# Editing a minibinder against 40S ribosomal protein S12

The target is eukaryotic 40S ribosomal protein S12.

Target sequence: MADDEETPVETAAGEGEVPVAEAAPAMDVETALKMVLKNALVHDGLARGLHECAKALDQEKGQLCVLSASCNEPAYTKLVEALCAEHGVNLMKVSDGKQLGEWAGLAKLDKEGGARKVIGCSCVVVKEWGEESDALNVLQDYFKSQK

Starting binder sequence: MHKSPKEIEEEIKREIAEDAREMRSYLEAGPSTEELKAELFALAKRAQRAILEAFYEGVDVDADELYEEQERYFLRFLLAIRARQ

Structure prediction before any mutation:
Amino acid sequence: MADDEETPVETAAGEGEVPVAEAAPAMDVETALKMVLKNALVHDGLARGLHECAKALDQEKGQLCVLSASCNEPAYTKLVEALCAEHGVNLMKVSDGKQLGEWAGLAKLDKEGGARKVIGCSCVVVKEWGEESDALNVLQDYFKSQK
Amino acid sequence: MHKSPKEIEEEIKREIAEDAREMRSYLEAGPSTEELKAELFALAKRAQRAILEAFYEGVDVDADELYEEQERYFLRFLLAIRARQ
């Protein structure tokens, strides 16, 4: 009941059920993540899949880790979380491993742009950001808000 | 000597199964944690390369399923290695 107050709280930062699109932010976090991953991919700075991600994290090269919530292996999730915590790497979760695989470049089109084929990917690690961008700033602000 | 997509897929599946047997034998023999991880990473790299090469070259294999299977083996063995510490 108290979360329905007007003017002072209708933008309701921290209200618990606050809409994701309150006041039309400059760029949402998911869009920023997509752009950051694309920049890392074209810079050859993206590790994809658990093997490459674990290696990158062990080598202290991880800048950001992204994990798919659609992964149905709790042990996978726990391992990635543990590796990120051990190496001090920020971790984000996304809802769909097929989408993450596509963003990570594990996709191809047949000729003429017909059926798209995608390898689902549950985990990626950014080793090198590539070009600096507003999208990266959005993600960095997001992680500051999570501390 | 021509390999059909099905033959390529069966070769990849066989390699993954052989890698799993090799890792199981290593875990039982007791090499150091660093040696076990190095072997696991080397085997995973080889298998993943084969899957992704077939995928990008357009070979008609179920690359998504092969990739998921390789990821599952990697996960199980990395967890086993970490549990020995």
């Amino acid at each position: 009941m108290a979360d329905d107050e007007e003017t002072p709280v209708e933008t309701a930062a921290g209200e618990g059920e606050v809409p994701v699109a309150e006041a039309a932010p400059a760029m949402d976090v998911e869009t920023a993540l997509k752009m950051v991953l694309k920049n890392a991919l074209v810079h050859d700075g993206l590790a994809r899949g658990l093997h490459e991600c674990a290696k990158a994290l062990d080598q202290e090269k991880g800048q950001l880790c992204v994990l798919s919530a659609s992964c149905n292996e709790p042990a996978y999730t726990k391992l990635v979380e543990a590796l990120c915590a051990e190496h001090g790497v920020n971790l984000m979760k996304v809802s769909d491993g097929k989408q993450l695989g596509e963003w990570a470049g594990l996709a191809k089109l047949d000729k003429e742009g017909g059926a798209r084929k995608v390898i689902g990917c549950s985990c990626v690690v950014v080793k090198e950001w590539g070009e600096e961008s507003d999208a990266l700033n959005v993600l960095q602000d997001y992680f500051k808000s999570q501390k | 000597m021509h390999k059909s997509p099905k033959e390529i897929e069966e070769e990849i599946k066989r390699e993954i199964a052989e890698d799993a047997r090799e890792m199981r034998s290593y875990l039982e023999a007791g090499p150091s944690t660093e040696e076990l991880k190095a072997e696991l990473f080397a085997l995973a790299k080889r298998a993943q390369r084969a899957i992704l090469e077939a995928f990008y070259e357009g070979v008609d294999v179920d690359a998504d399923e092969l990739y998921e299977e390789q990821e599952r083996y990697f996960l199980r063995f990395l967890l086993a290695i970490r549990a020995r510490q």

All structures and outcomes here are computed predictions, and none is backed by experiment.

## 1. What does Glu57Leu + Asp64Glu + Glu71Ser + Leu75Tyr do to the starting binder?

Predicted binding is greatly reduced. The binder's Glu71, in helix 3, hydrogen-bonds to the target's Tyr76 and Leu50 backbone; serine keeps neither bond, probably being too short. Tyrosine at 75 loses leucine's contacts with target Glu73 and Leu79, while Glu64 keeps the salt bridge to target Lys98. The losses at 71 and 75 are plausible causes, but neither is isolated. The starting design remains the current lead.

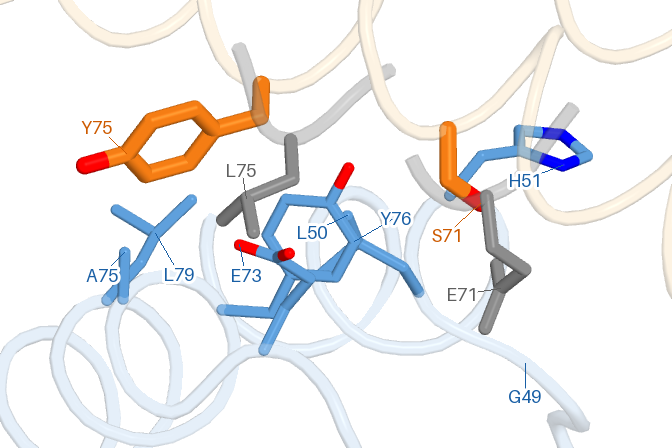
Leu75Tyr and Glu71Ser near target Leu50, Tyr76 and Leu79, with old side chains gray, new ones orange and target residues blue. In every panel, a dashed line is a polar contact in that particular model; the discussion ignores those that don't recur across predictions.

## 2. How does Leu52Glu + Glu57Trp + Asp64Lys + Phe74Leu fare?

It is predicted to be severely damaging, and the binder cannot be placed reliably. The current lead's Asp64 pairs with target Lys98, so lysine would turn attraction into repulsion. Shrinking Phe74 could also loosen packing against target Leu50, His51 and Ala54.

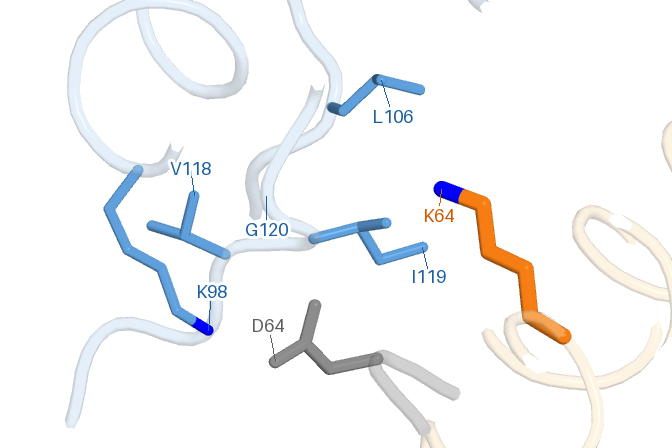
Asp64Lys, overlaid on the earlier pose, near target Lys98, Ile119 and Gly120.

## 3. What follows from Phe41Tyr + Gln70Gly?

Predicted binding is sharply reduced, with no dependable pose. The binder's Phe41, in helix 2, lies against target His51, Ala54 and Lys55, and tyrosine adds only a hydroxyl. Binder Gln70 has no steady target contact, but flexible glycine could destabilize helix 3. Contacts alone cannot assign the blame.

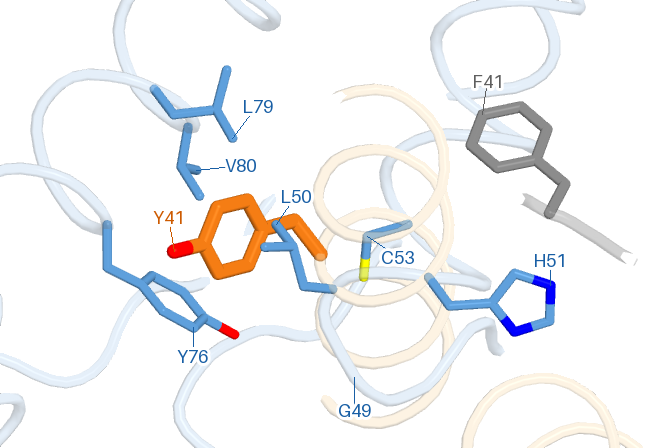
Phe41Tyr, overlaid on the earlier pose, with target Leu50, His51 and Tyr76.

## 4. What about Leu52Ile + Tyr56Thr + Asp64Glu + Leu75Ile?

The set is predicted to be highly damaging. Binder Glu64 makes no salt bridge to target Lys98 here, and Ile75 lacks leucine's contacts with Glu73 and Leu79. The pose shifts, and the binder's unedited Gln48 loses its hydrogen bond to target Glu52. Isoleucine and threonine branch close to the backbone, which may suit these helices poorly.

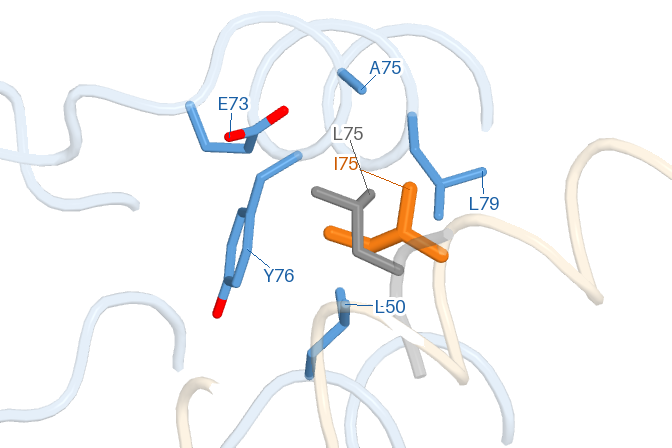
Leu75Ile beside target Leu50, Glu73, Tyr76 and Leu79.

## 5. Where does Phe41Arg + Ala63Lys + Leu78Phe + Arg82Thr lead?

Predicted binding is heavily reduced, and no trustworthy placement emerges. In the current lead's pose, arginine at 41 would bring positive charge toward target Lys55, and lysine at 63 would face nonpolar Ile119. Threonine cannot replace binder Arg82's salt bridge to target Glu86. Any of these might contribute.

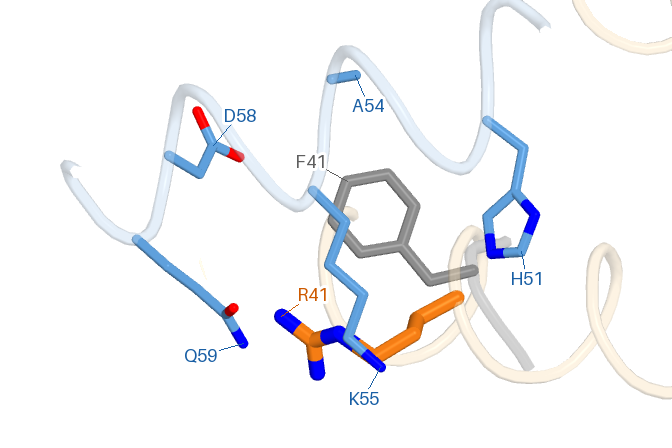
Phe41Arg, overlaid on the earlier pose, near target His51, Lys55 and Asp58.

## 6. What is the effect of Gln48Leu + Glu71Ser + Leu75Met + Leu79Val?

It is predicted to be very damaging, leaving the pose uncertain. Leucine cannot make binder Gln48's hydrogen bond to target Glu52, and serine again replaces the hydrogen-bonding Glu71. The other edits reshape two leucines that rest on the target's Leu79, so polar and nonpolar contacts may suffer together.

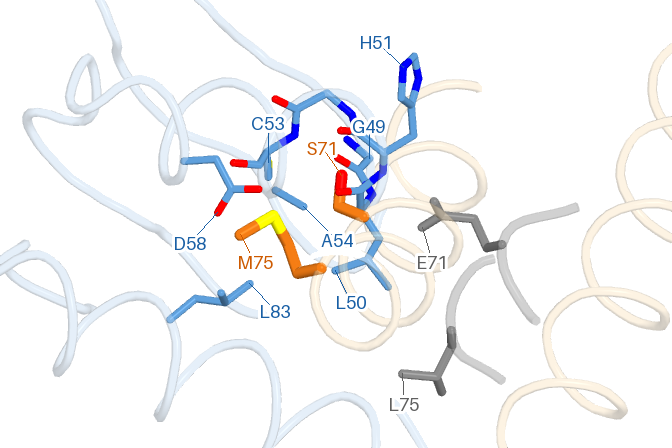
Leu75Met and Glu71Ser, overlaid on the earlier pose, with target Leu50, His51 and Ala54.

## 7. How does the binder respond to Ala44Asn + Gln48Thr + Tyr67Phe + Leu75Ile?

Predicted binding is much reduced. The binder shifts, and none of the edited residues holds a steady target contact. Its Ala44 sat against target His51, where asparagine may be too bulky. The hydrogen bonds from binder Gln48 to target Glu52 and from Tyr67 to the Arg48 backbone both disappear.

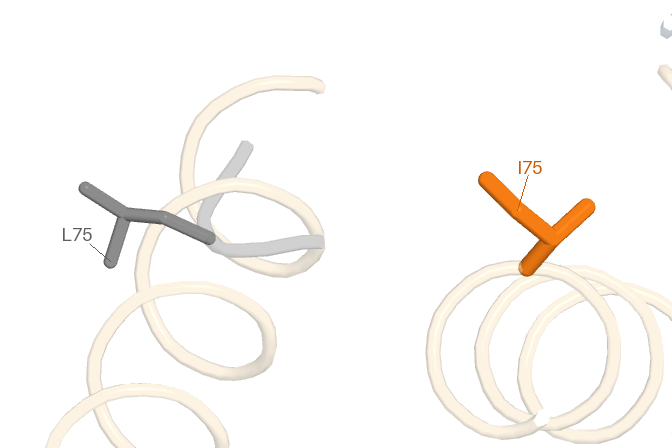
Leu75Ile, with the old binder overlaid on the new pose and no target residue close enough to draw.

## 8. What happens with Phe41Leu + Phe55Asp + Phe74Thr + Leu78Ile?

The combination is predicted to be severely damaging, and the model finds no convincing pose. Three aromatic rings go at once. Among them, the binder's Phe55 spans target Leu106, Ala107, Lys108, Lys117 and Ile119. Aspartate might seem to suit the lysines, but it probably cannot replace that broad nonpolar cover.

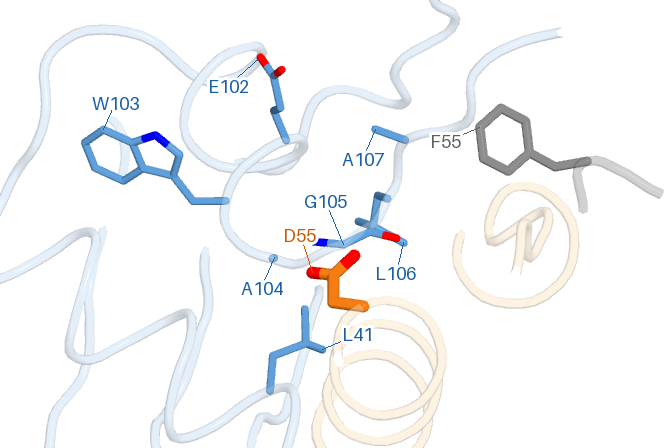
Phe55Asp, overlaid on the earlier pose, near target Gly105, Leu106 and Ala107.

## 9. What does Phe41Tyr + Lys45Glu + Tyr67Trp + Leu78Phe bring?

Predicted binding is improved, and all four edits enter the current lead. Binder Trp67 gives up tyrosine's hydrogen bond but spreads across target Arg48, Gly49, Leu106 and Ile119. Phe78 extends leucine's contact with target Leu79 to Ala54 and Leu83. Tyr41 gains a hydrogen bond to target Asp58, while Glu45 only grazes His51.

Larger rings may fill the interface better, though no single edit can take the credit. Since Tyr41 is accommodated here, Gln70Gly becomes the likelier culprit in trial 3.

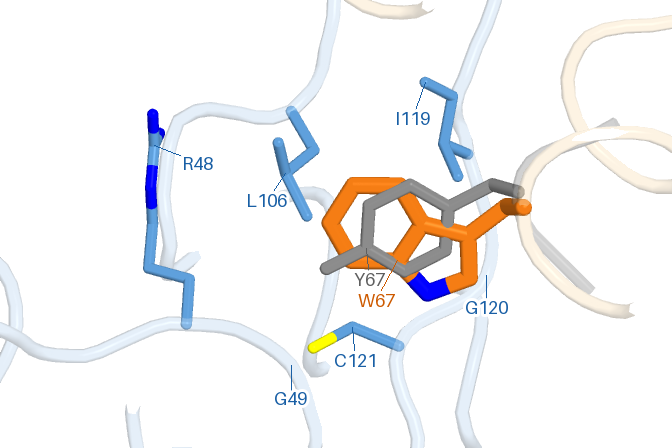
Tyr67Trp against target Arg48, Gly49, Leu106 and Ile119.

## 10. What comes of Ser4Thr + Pro31Leu?

The pair is predicted to be advantageous and joins the current lead. Both positions lie in binder loops, without steady target contact before or after. Elsewhere, binder Glu45 settles against target His51 as Gln48 loses that contact. The contacts do not really explain the gain.

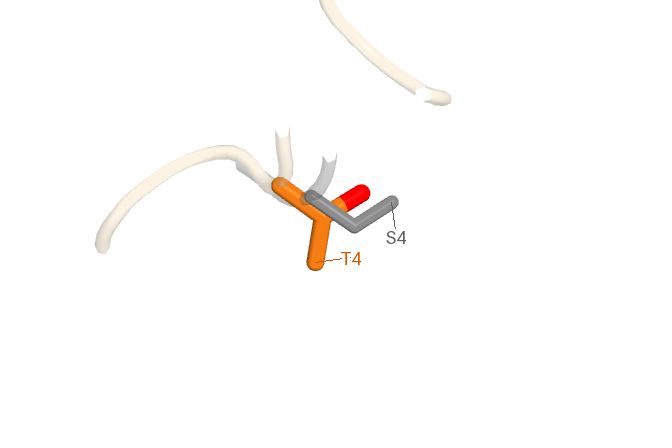
Ser4Thr, with no target residue close enough to draw.

## 11. Does Tyr56Arg + Ala63Met make a difference?

Predicted binding is essentially unchanged, so the current lead stays. Binder Tyr56 hydrogen-bonds to the backbone of target Gly105, whereas Arg56 bonds through its own backbone to Lys108. Methionine at 63 rests on target Ile119 just as alanine does, suggesting there is room but little to gain.

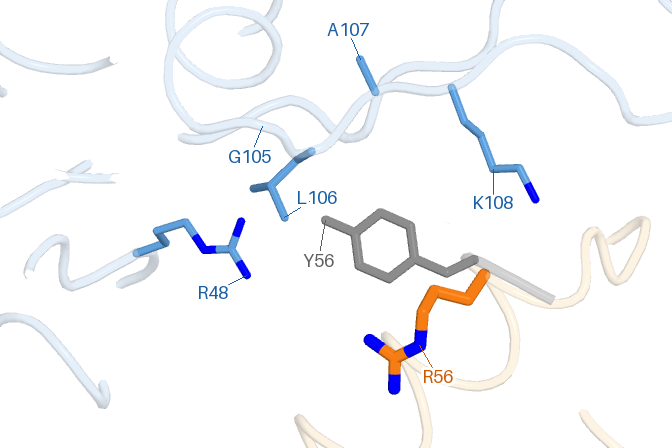
Tyr56Arg near target Gly105, Leu106 and Lys108.

## 12. And Glu34Ser + Tyr56Phe?

This pair is predicted to be tolerated, without displacing the current lead. Binder position 34 has no steady target contact either way. Lacking the hydroxyl, Phe56 loses the bond to target Gly105 and leans on Leu106, so that bond again appears dispensable.

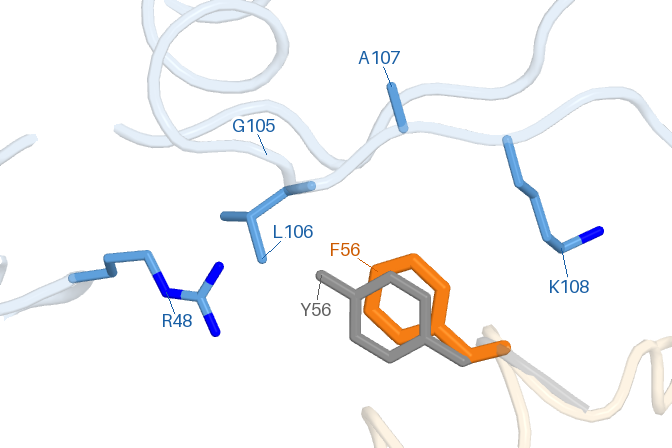
Tyr56Phe beside target Gly105 and Leu106.

## 13. What results from Tyr41Asp + Phe55Ile + Tyr56Asp + Trp67His?

Predicted binding is drastically reduced. The binder's new aspartates do form salt bridges, Asp41 with target Lys55 and Asp56 with Lys108. But Ile55 only brushes target Lys108 and Ile119, and His67 holds no steady contact. Exposed charge pairs compete with water and apparently cannot repay so much lost packing.

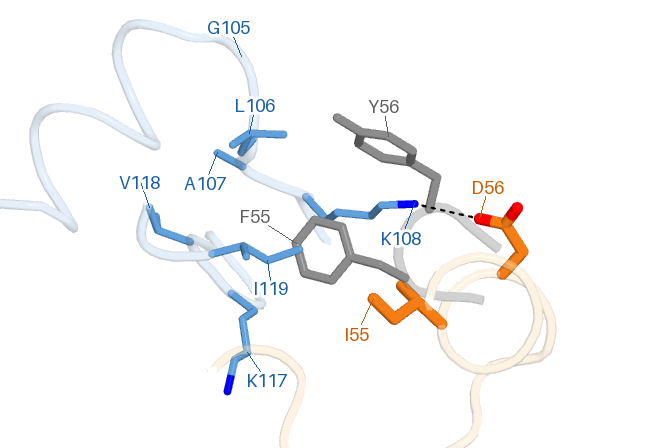
Phe55Ile and Tyr56Asp near target Leu106, Lys108, Lys117 and Ile119.

## 14. How does Phe55Leu + Trp67Arg compare?

It is predicted to be damaging, though less so than the previous set. Binder Leu55 keeps target Lys108, Lys117 and Ile119 but loses Leu106 and Ala107, while Arg67 retains only Ile119. Neither now covers Leu106, which suggests that this target loop favors broad rings. Binder Glu71 also loses its bond to target Tyr76.

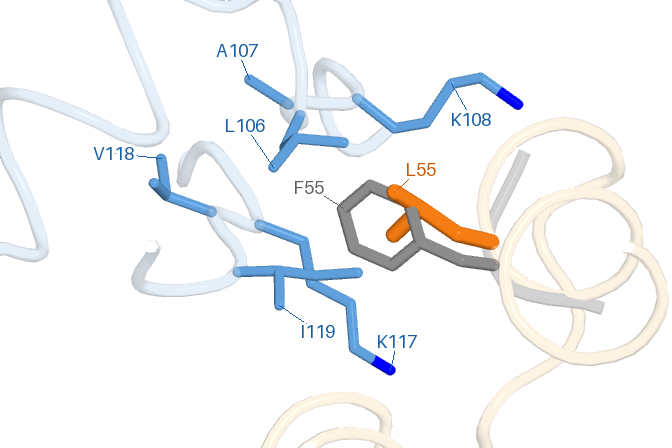
Phe55Leu among target Leu106, Lys108, Lys117 and Ile119.

## 15. What does Val59Tyr + Phe78Val change?

Predicted binding is about unchanged, and the current lead is kept. Binder loop position 59 makes no steady target contact with either residue. Valine at 78 loses target Ala54 and Leu83 and scarcely reaches Leu79. Phenylalanine's extra packing therefore seems optional, and is unlikely to explain trial 9 alone.

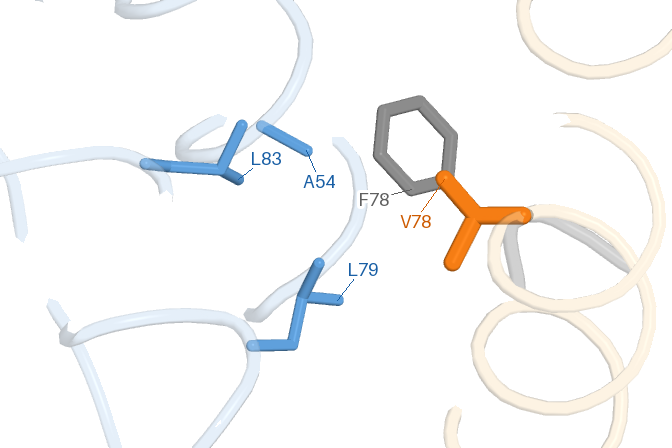
Phe78Val facing target Ala54, Leu79 and Leu83.

## 16. Does Tyr41Phe + Glu45Asp matter?

These edits are predicted to be tolerated, and are not carried forward. Binder Phe41 stays against target Lys55 but loses the hydrogen bond to Asp58. Asp45 keeps contact with target His51 and adds a backbone hydrogen bond to it, yet sits near the like-charged Glu52. Small gains and losses may cancel.

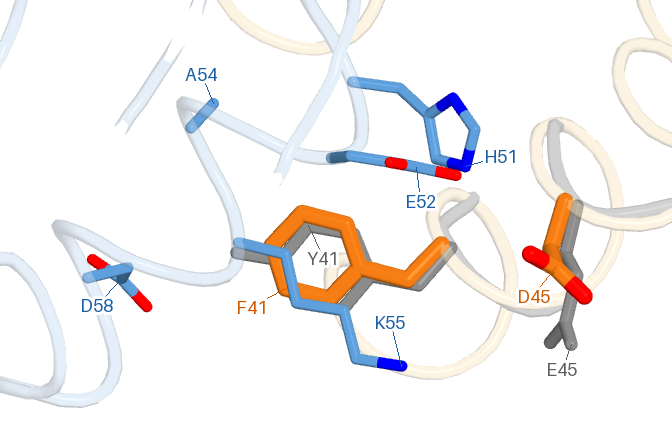
Tyr41Phe and Glu45Asp near target His51, Glu52, Lys55 and Asp58.

## 17. What should we expect of Leu52Ile + Tyr56Ser?

Predicted binding is effectively unchanged, leaving the current lead in place. Binder position 52 touches the target only lightly before and after, and Ser56 trades the bond to target Gly105 for a glancing contact with Lys108. In hindsight, trial 4's loss more likely arose at 64 or 75, although that trial used an earlier design.

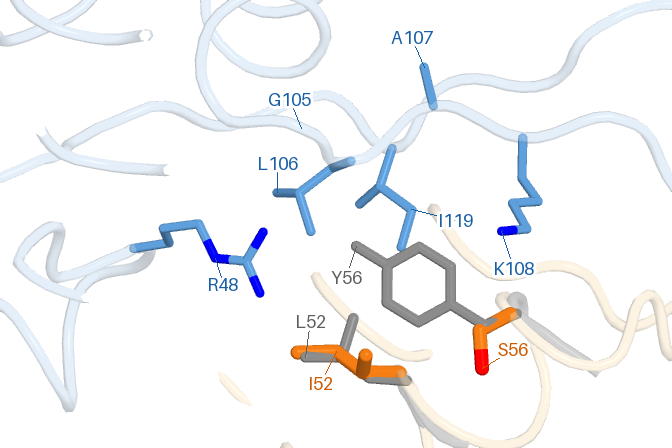
Tyr56Ser and Leu52Ile near target Arg48, Gly105, Lys108 and Ile119.

## 18. How does Tyr41Phe + Phe78Met turn out?

It is predicted to be tolerated, with no gain over the current lead. Binder Phe41 lies against target Ala54 and Lys55, while Met78 keeps only Leu79. Once more, both the tyrosine hydroxyl at 41 and the ring at 78 seem expendable.

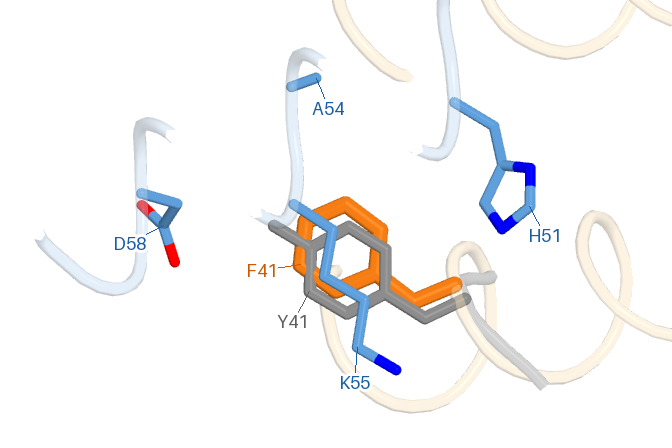
Tyr41Phe beside target His51, Ala54, Lys55 and Asp58.

## What does this target want from a binder?

The best design comes from trial 10 and carries Ser4Thr + Pro31Leu + Phe41Tyr + Lys45Glu + Tyr67Trp + Leu78Phe. Its predicted binding is greatly improved over the start, with a confidently modelled interface.

Final binder sequence: MHKTPKEIEEEIKREIAEDAREMRSYLEAGLSTEELKAELYALAERAQRAILEAFYEGVDVDADELWEEQERYFLRFFLAIRARQ

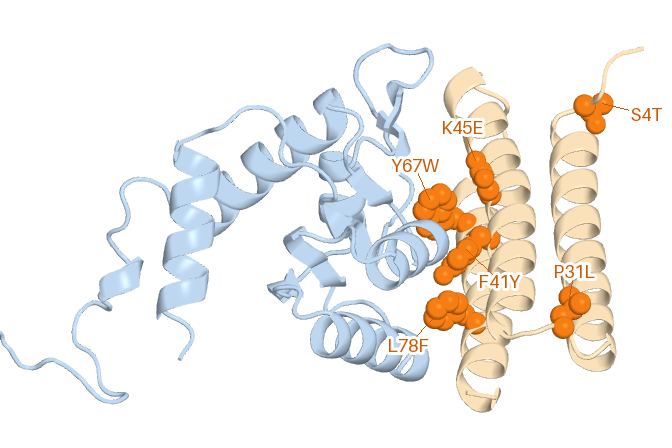
The final complex, with the target pale blue, the binder pale orange and side chains that differ from the start as orange spheres.

The predictions favor large aromatics at binder positions 55 and 67, covering target Leu106 and Ile119. They also favor an aromatic at 41 against target Lys55, and keeping Phe74 and Leu75 against the helices bearing target Leu50 and Tyr76.

Around this packing, they favor retaining the binder's polar anchors: Gln48 to target Glu52, Asp64 to Lys98, Glu71 to Tyr76 and the Leu50 backbone, and Arg82 to Glu86. Binder positions 56 and 78 appear more permissive. Because edits always came in groups, these individual preferences are inferences.

The predictions argue against trading aromatic packing for salt bridges, reversing the charge at 64, shortening Glu71, reshaping Leu75 or placing glycine within helix 3.